The target was a YchJ-like middle NTF2-like domain-containing protein from Crenothrix polyspora, or possibly one domain of it. Its site combined a sheet face bearing aromatic and aliphatic side chains with a charged helical segment beside it.

Target sequence: MTACYCGSGQAFAECCEPYHLSQKQAGTAEVLMRSRYSAFVLENEMYLLTTWDEAKRPLSLDFAKDGVTWQRLEIIRCNKGREVHSQGTVEFKAYYQQDSQHFVLHEISRFSKKQGVWRYIDGAVKVSSVSVAKS

Starting 79-residue minibinder: DEEEEVEKLFNKRVNLAEEIEERDEEGDEEYVKKYSKKFEKLFKKLKKKNKNDDVFTGIDPQELLFVLRVLRKFRKRYQ

Structure prediction before any mutation:
């Protein structure tokens, strides 16, 4: 049993995996964001591309190019993005390691729901170094 | 508009970063040294045009992570 990569506290098989297997469809922007984060960890290109806004979607993803190892996801805030909404944002921090150094990706991501389907659009992104303070 | 111009300039930095990485794999040390310095200068200019300092919008976050990787790698190598 593998804990879900998104940090929900649930097993992966009961959290994000059903979305990757097309057994469930994300009902909120937050659920979509968590499932996409897990897809980045697993390098699940198909899930990422199909849950991306059609106008902003890249042609392909090249995971080896950036050399990122994702470590932890922290959801900070959601604005709208619930079942009754058609737009929403999710603010999060994603901690990662790149070339033996630690960073945080801080993003406010935009999402929209069209024809019942939530998709990621784009976001406001900042990257910072993480100082390791050990107690 | 300014956001669209920043996106175009960012994409040019992505293309340069890709070329530098390719040449580094080929062992073209002279190219890599010269153009990594140019890349750093161009990235500083991009940050100034961005107006939000280190916050970027309208770009692919994975390409940002790649560009920053290239910047840090060669800054460290040629420091």
């Amino acid at each position: 049993m593998t804990a879900c990569y998104c940090g929900s506290g649930q097993a992966f098989a009961e959290c994000c995996e059903p979305y990757h297997l097309s057994q469930k469809q994300a009902g909120t922007a937050e659920v979509l964001m968590r499932s996409r984060y897990s897809a980045f960890v697993l390098e699940n290109e198909m899930y990422l591309l199909t849950t991306w806004d059609e106008a902003k979607r890249p042609l392909s993803l090249d995971f080896a190019k950036d050399g990122v190892t994702w470590q932890r996801l922290e959801i900070i805030r959601c604005n709208k993005g619930r079942e009754v909404h058609s737009q929403g944002t999710v603010e999060f921090k994603a901690y990662y390691q790149q070339d033996s150094q630690h960073f945080v990706l801080h993003e406010i991501s935009r999402f929209s729901k069209k024809q019942g389907v939530w998709r990621y659009i784009d976001g406001a992104v900042k990257v910072s170094s993480v100082s390791v303070a050990k107690s | 508009d300014e956001e669209e111009e920043v996106e175009k300039l960012f994409n040019k930095r992505v293309n340069l970063a890709e070329e530098i990485e390719e040449r580094d794999e080929e062992g073209d040390e002279e190219y890599v040294k010269k153009y990594s310095k140019k890349f750093e200068k161009l990235f500083k200019k991009l940050k100034k045009k961005n107006k939000n300092d280190d916050v970027f919008t309208g770009i692919d976050p994975q390409e940002l992570l790649f560009v920053l990787r290239v910047l840090r790698k060669f800054r460290k190598r040629y420091q």

All structures were computed, and each effect came from comparing predicted interfaces rather than from measurement.

At the start, a binder loop ran along target Ala124 to Lys126. The binder's third helix lay across the sheet near target Trp70, Tyr96 and Val127 and reached target Lys65 and Asp66. Each candidate was built on and compared with the reference, the best design up to that point.

## Candidate 1: E18Q/E63Q

The E18Q/E63Q substitutions spared predicted affinity, and the reference stayed. Glu18, in the binder's first helix, had formed a salt bridge with target Lys65, which neutral Gln18 only grazed. Position 63, in the third helix, brushed that lysine before and after. The salt bridge appeared dispensable.

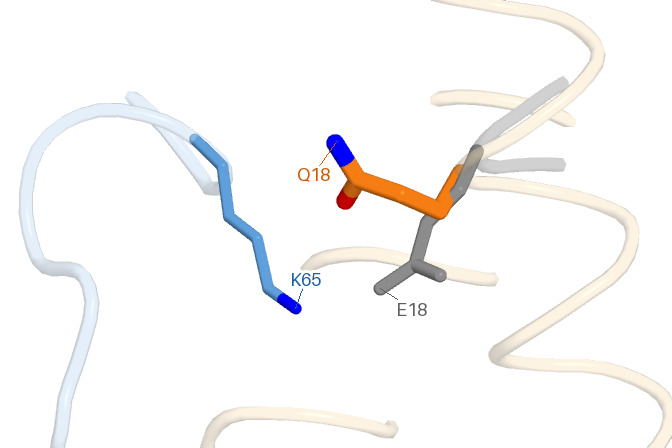
E18Q beside target Lys65, with the old side chain gray, the new one orange and the target blue. These views use one predicted model apiece and draw its polar contacts as dashes; the text counts only contacts that most of the models share.

## Candidate 2: F56K

The F56K variant was predicted to bind far less favorably than the reference. Binder Phe56, in the loop, had made a backbone hydrogen bond with target Val125; with lysine, no reliable pose emerged. Since lysine offers the same backbone, the ring may have been supporting the loop's shape.

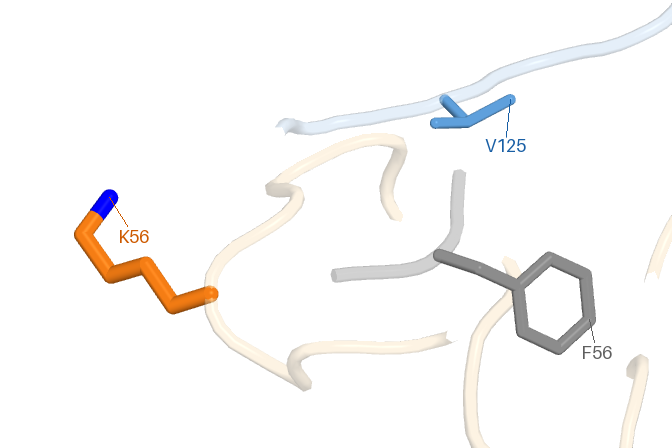
F56K laid onto the earlier pose, with target Val125.

## Candidate 3: D60E/F66M

Once D60E/F66M was made, the modeled interaction was severely undermined. Glu60, in the binder loop, sat more closely against target Trp52 and Pro58 than aspartate had. Met66, in the third helix, kept phenylalanine's contact with target Lys65 but lost target Asp66. Binder Pro61 also left target Val125, and binder Arg69 lost its salt bridge to target Asp99. Neither substitution could be blamed alone.

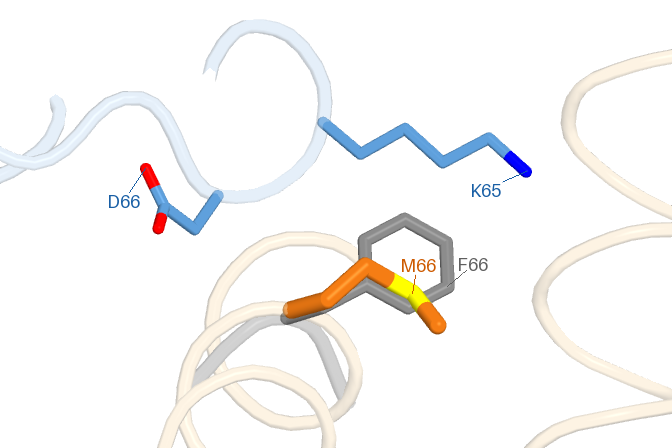
F66M with target Lys65 and Asp66.

## Candidate 4: P61Y/R69L

Modeling suggested that, upon P61Y/R69L, the binder lost much of its affinity, and it could not be placed reliably. Pro61 had rested on target Val125 at the start of the third helix. Arg69 had hydrogen-bonded to the backbone of target Lys65 and paired with target Asp99. Leucine could do neither, though tyrosine's bulk might equally have been responsible.

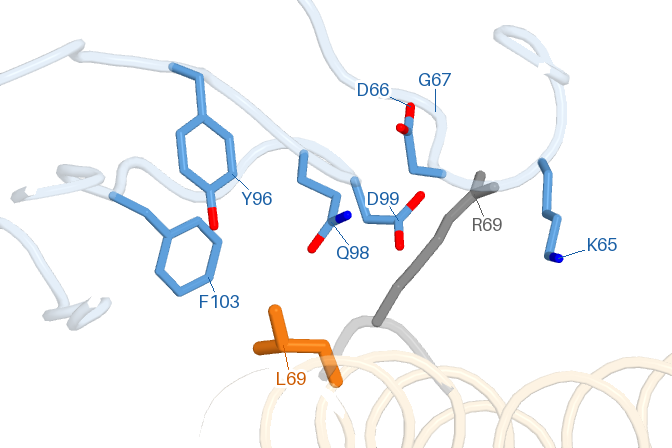
R69L laid onto the earlier pose, near target Lys65, Asp66, Gln98 and Asp99.

## Candidate 5: F56L

The F56L substitution sharply compromised predicted affinity. Leu56 kept the backbone bond to target Val125, but neighboring binder Val55 lost contact with target Lys126. With both lysine and leucine faring poorly, hydrophobicity alone seemed insufficient, and the loop may have needed phenylalanine's size or shape.

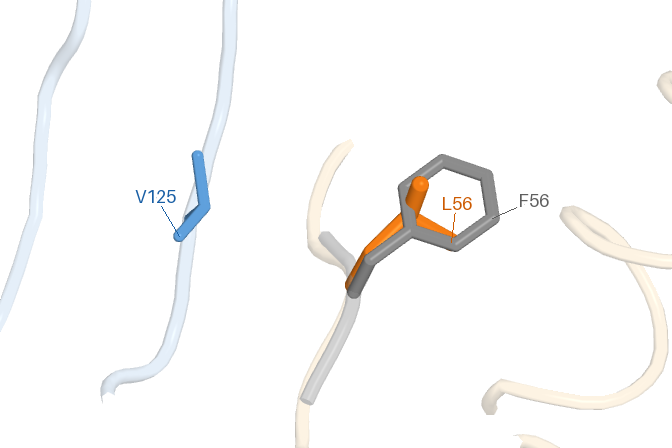
F56L with target Val125.

## Candidate 6: L65D

In simulations, the L65D variant bound far less favorably than the reference and found no dependable pose. Leu65, in the binder's third helix, had nestled against target Val68, Trp70 and Tyr96. Burying a carboxylate among these largely nonpolar groups, close to target Asp66, was probably costly.

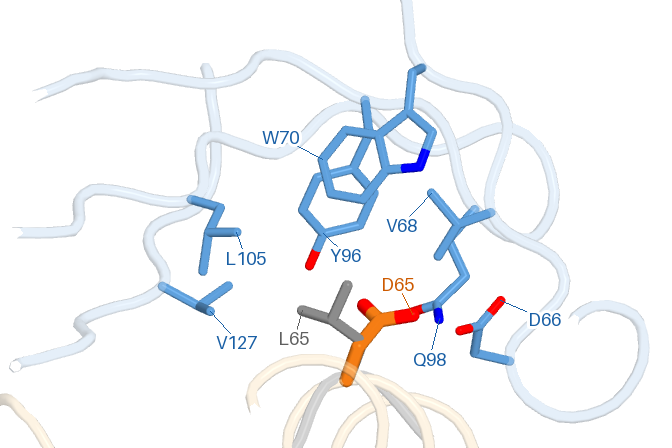
L65D laid onto the earlier pose, among target Val68, Trp70 and Tyr96.

## Candidate 7: D60N

With D60N, the predicted interaction was preserved, leaving the reference unchanged. Binder Asp60 had skimmed target Trp52 and Pro58, whereas Asn60 settled against Trp52; binder Val55 lost target Lys126. The negative charge appeared unnecessary here.

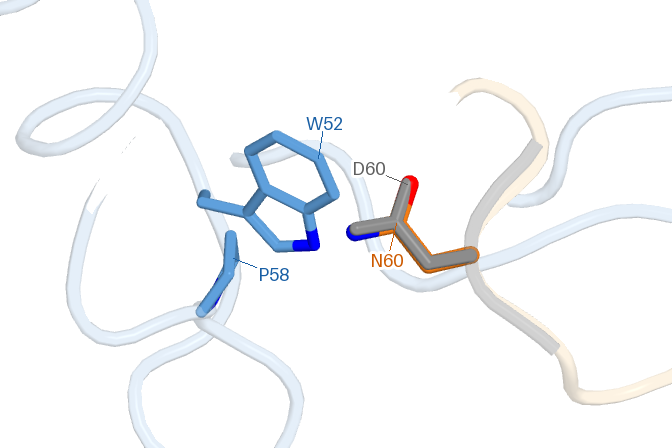
D60N with target Trp52 and Pro58.

## Candidate 8: L65I

Modeling suggested that the binder gained affinity upon L65I, which became the reference. Ile65 kept target Trp70 and Tyr96, exchanged target Val68 for Asp66, and gave up a backbone hydrogen bond to target Gln98. Binder Gly58 gained a backbone bond with target Gly123, binder Glu7 a salt bridge with target Lys56, and binder Asp60 contact with target Trp52. Binder Glu18 and Arg69 packed less closely on target Lys65 and Asp99, respectively. Isoleucine's branching may have reseated the helix and drawn the loop closer.

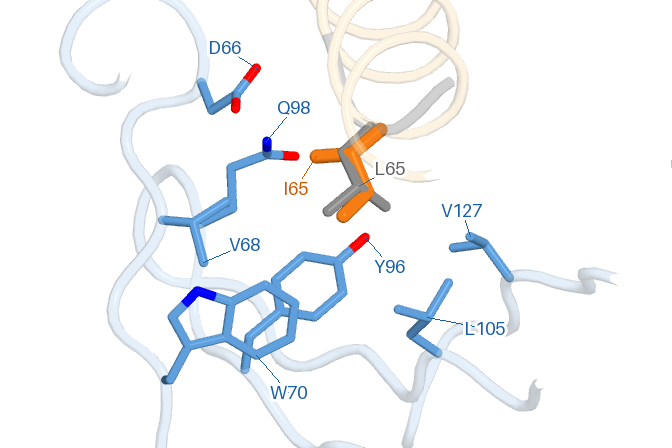
L65I among target Asp66, Val68, Trp70 and Tyr96.

## Candidate 9: I65V/F66G

The I65V/F66G pair greatly reduced predicted affinity, leaving no trustworthy pose. Valine shortened the side chain facing target Trp70 and Tyr96, while glycine removed the ring against target Lys65 and probably loosened the binder's helix. Their effects could not be separated.

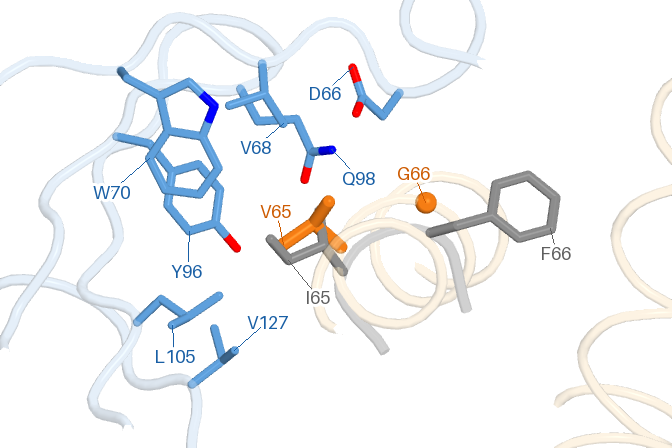
I65V/F66G near target Asp66, Trp70 and Tyr96.

## Candidate 10: E26Q

The E26Q variant was predicted to bind about as favorably as the reference and was not kept. Neither residue at this position in the binder's first helix touched the target consistently, which likely explained why the charge mattered little.

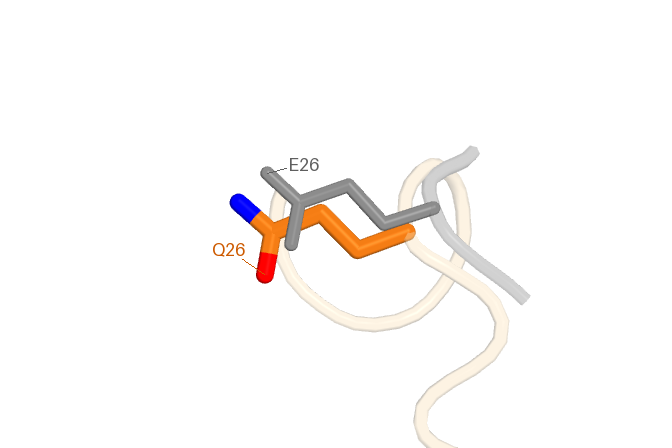
E26Q, with no target residue close enough to draw.

## Candidate 11: V55P

Once V55P was made, the computed interaction was greatly weakened and the pose became uncertain. Binder Val55 had lain against target Ala124 and Lys126. Proline restricts the backbone and lacks an amide hydrogen, so it probably distorted the stretch that paired with this strand.

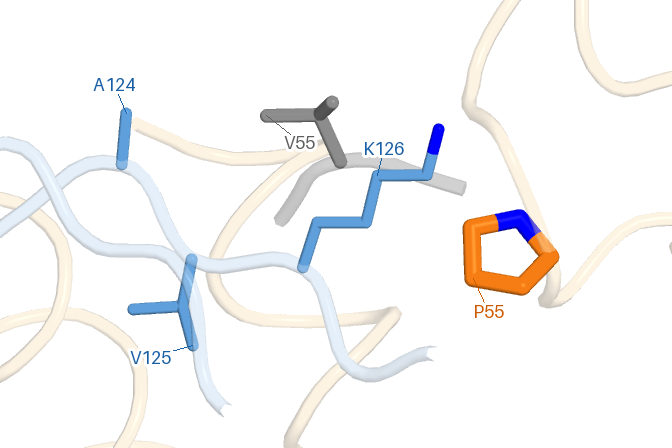
V55P laid onto the earlier pose, beside target Ala124, Val125 and Lys126.

## Candidate 12: G58L/I65L

Modeling pointed to a large loss of affinity upon G58L/I65L, with no credible pose. Binder Gly58 had bonded to the backbone of target Gly123, and Ile65 had contacted target Trp70 and Tyr96. Since the starting design accommodated Leu65, suspicion fell on crowding or backbone strain at position 58, although G58L was never tried alone.

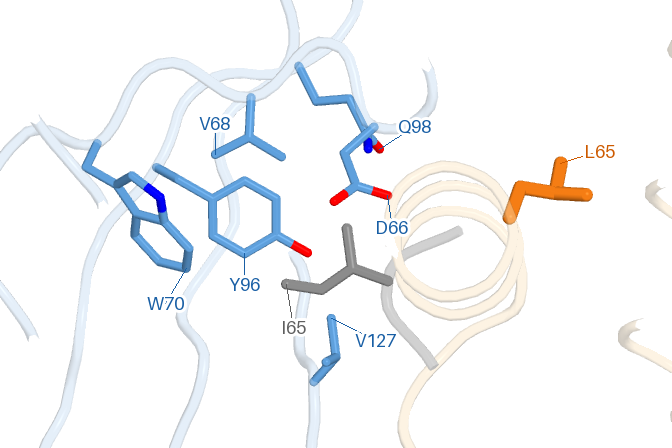
I65L laid onto the earlier pose, among target Asp66, Trp70 and Tyr96.

## Candidate 13: D60A

The D60A substitution compromised predicted affinity. Alanine scarcely reached target Trp52, where aspartate had rested. Binder Ile65 gained contact with target Leu105 as binder Pro61 lost it, and the salt bridge from binder Glu7 to target Lys56 disappeared. A small polar group, as in aspartate or asparagine, may have both met the tryptophan and capped the following helix.

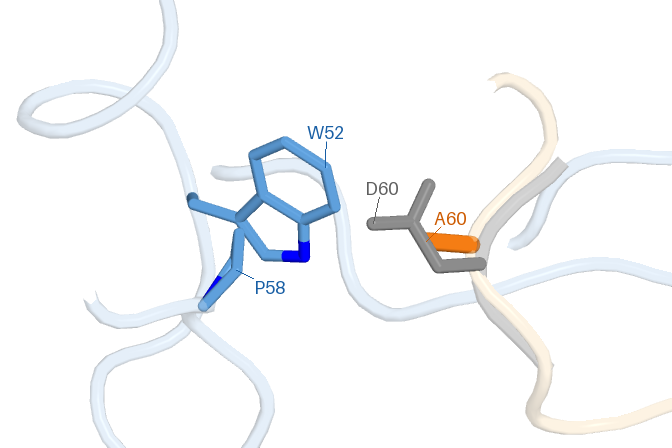
D60A with target Trp52 and Pro58.

## Candidate 14: E18L

In simulations, the E18L variant bound about as favorably as the reference, which was retained. Binder Leu18 gave up the salt bridge and made only glancing contact with target Lys65. As with glutamine, little changed, perhaps because water competed with this ion pair.

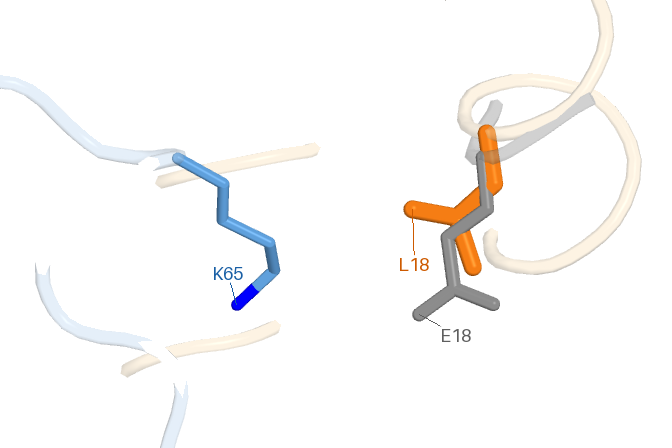
E18L with target Lys65.

## Candidate 15: R69W

With R69W, the predicted interaction was badly undermined, and no pose was convincing. Binder Arg69 had hydrogen-bonded to the backbone of target Lys65 and Asp66, lain against target Gln98 and paired with target Asp99. A rigid, uncharged indole presumably could not reproduce that network, a reading also consistent with the earlier candidate containing R69L.

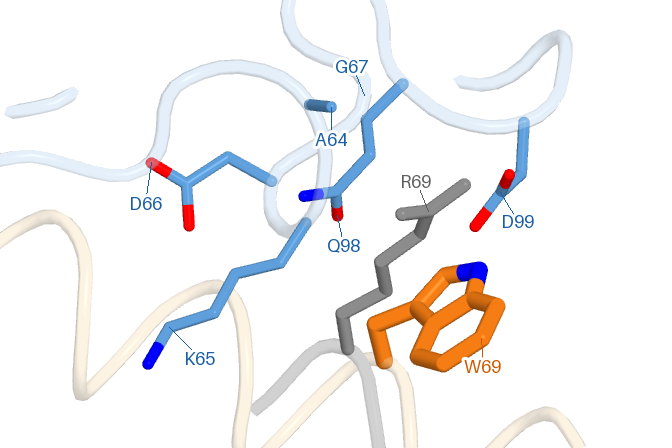
R69W laid onto the earlier pose, near target Lys65, Asp66, Gln98 and Asp99.

## Candidate 16: E63D

Modeling suggested a gain in affinity upon E63D, and it was carried forward as the reference. Binder Glu63 had made no lasting contact in the preceding reference, while Asp63 just brushed target Lys65. Binder Ile59 also came to rest on target Val125. The shorter side chain may have adjusted the junction of loop and helix, but these contacts explained little.

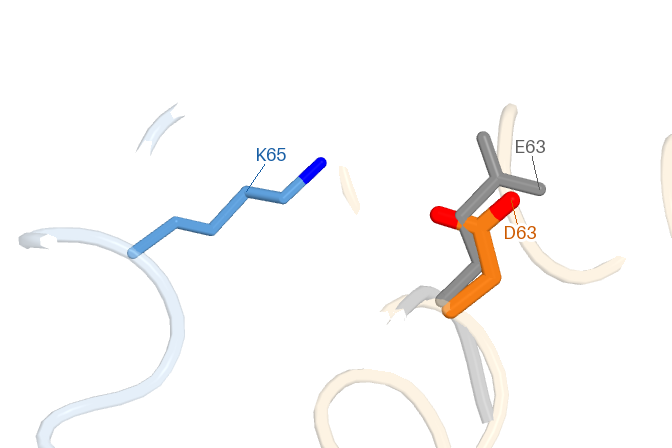
E63D with target Lys65.

## Candidate 17: K45R

The K45R substitution left predicted affinity about the same and was not adopted. Both residues, in the binder's second helix, were positive and lacked persistent target contacts. Binder Ile59 lost target Val125 without evident cost, suggesting that this contact was minor.

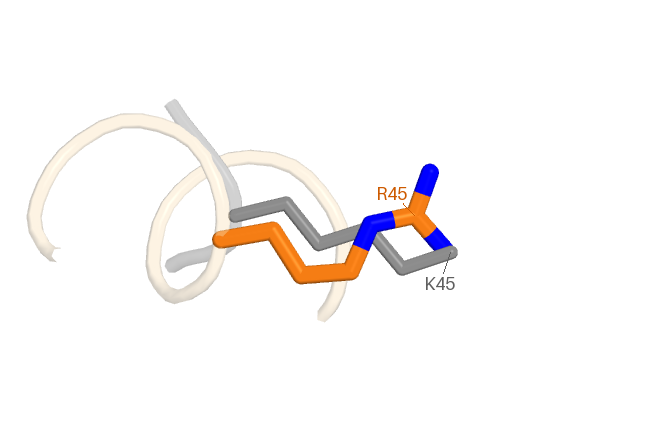
K45R, with no target residue close enough to draw.

## Candidate 18: D1S/D60N

The D1S/D60N variant was predicted to bind more favorably and became the reference. Binder position 1 stayed clear of the target, and Asn60 lay against target Trp52 as aspartate had. The backbone of binder Gly58 gained a hydrogen bond to target Lys56, while binder Ile59 left target Val125. D60N had been neutral on the starting design and D1S was never isolated, so neither earned sole credit.

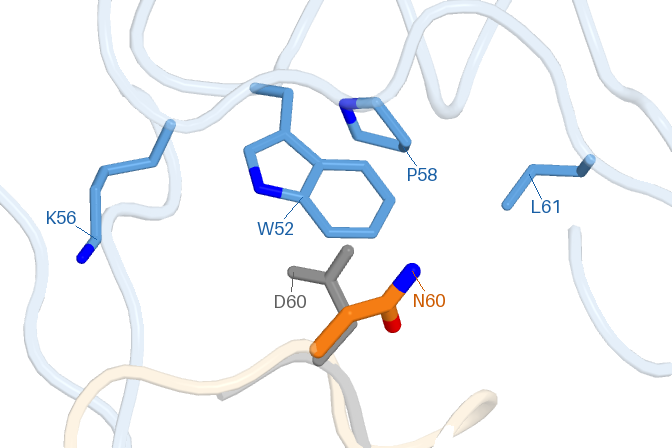
D60N with target Trp52, Lys56, Pro58 and Leu61.

## Candidate 19: L64R/R72H

Once L64R/R72H was made, the modeled interaction deteriorated sharply, with no reliable pose. In the binder's third helix, Leu64 had covered target Val125 and Val127, while Arg72 had hydrogen-bonded to target Gln98 and leaned on target Phe103. Charge against the valines, histidine's shorter reach, or both could have been responsible.

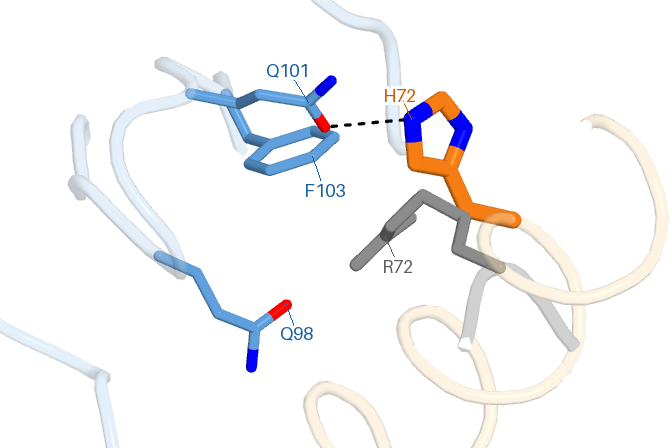
R72H laid onto the earlier pose, with target Gln98, Gln101 and Phe103.

## The resulting design

The best design carried D1S/D60N/E63D/L65I. It was predicted to bind far more favorably than the start, with a confidently modeled interface.

Final sequence: SEEEEVEKLFNKRVNLAEEIEERDEEGDEEYVKKYSKKFEKLFKKLKKKNKNDDVFTGINPQDLIFVLRVLRKFRKRYQ

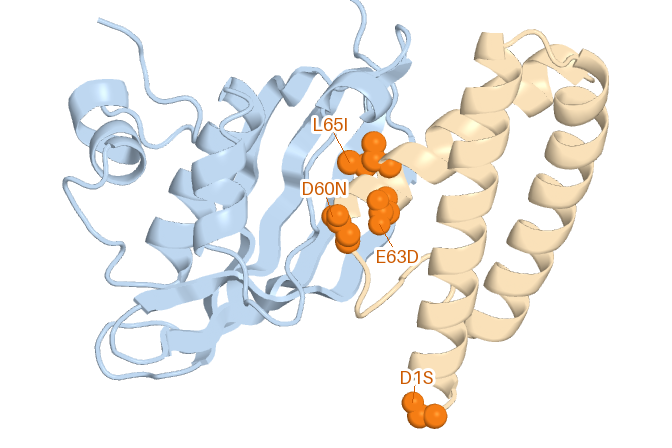
The final complex, with the target pale blue, the binder pale orange and side chains differing from the start as orange spheres.

The predictions favored a binder loop paired through its backbone with target Gly123 and Val125. In the binder, that meant keeping Val55, Phe56 and probably Gly58, with aspartate or asparagine at position 60 against target Trp52.

On the binder's third helix, they favored isoleucine at position 65 against target Trp70 and Tyr96, aspartate at 63, and arginine at 69 between the backbone of target Lys65 and Asp66 and the side chain of target Asp99. Binder Pro61, Leu64 and Leu68 gave nonpolar cover to target Val125 and Val127, with Phe66 against target Lys65 and Arg72 against target Gln98 and Phe103. Their individual importance remained open: Leu68 was never varied, and the others changed only in pairs.

Binder positions 18, 26 and 45 tolerated the substitutions tried. The predictions argued against proline at 55, lysine or leucine at 56, alanine at 60, a buried acid at 65 and tryptophan at 69.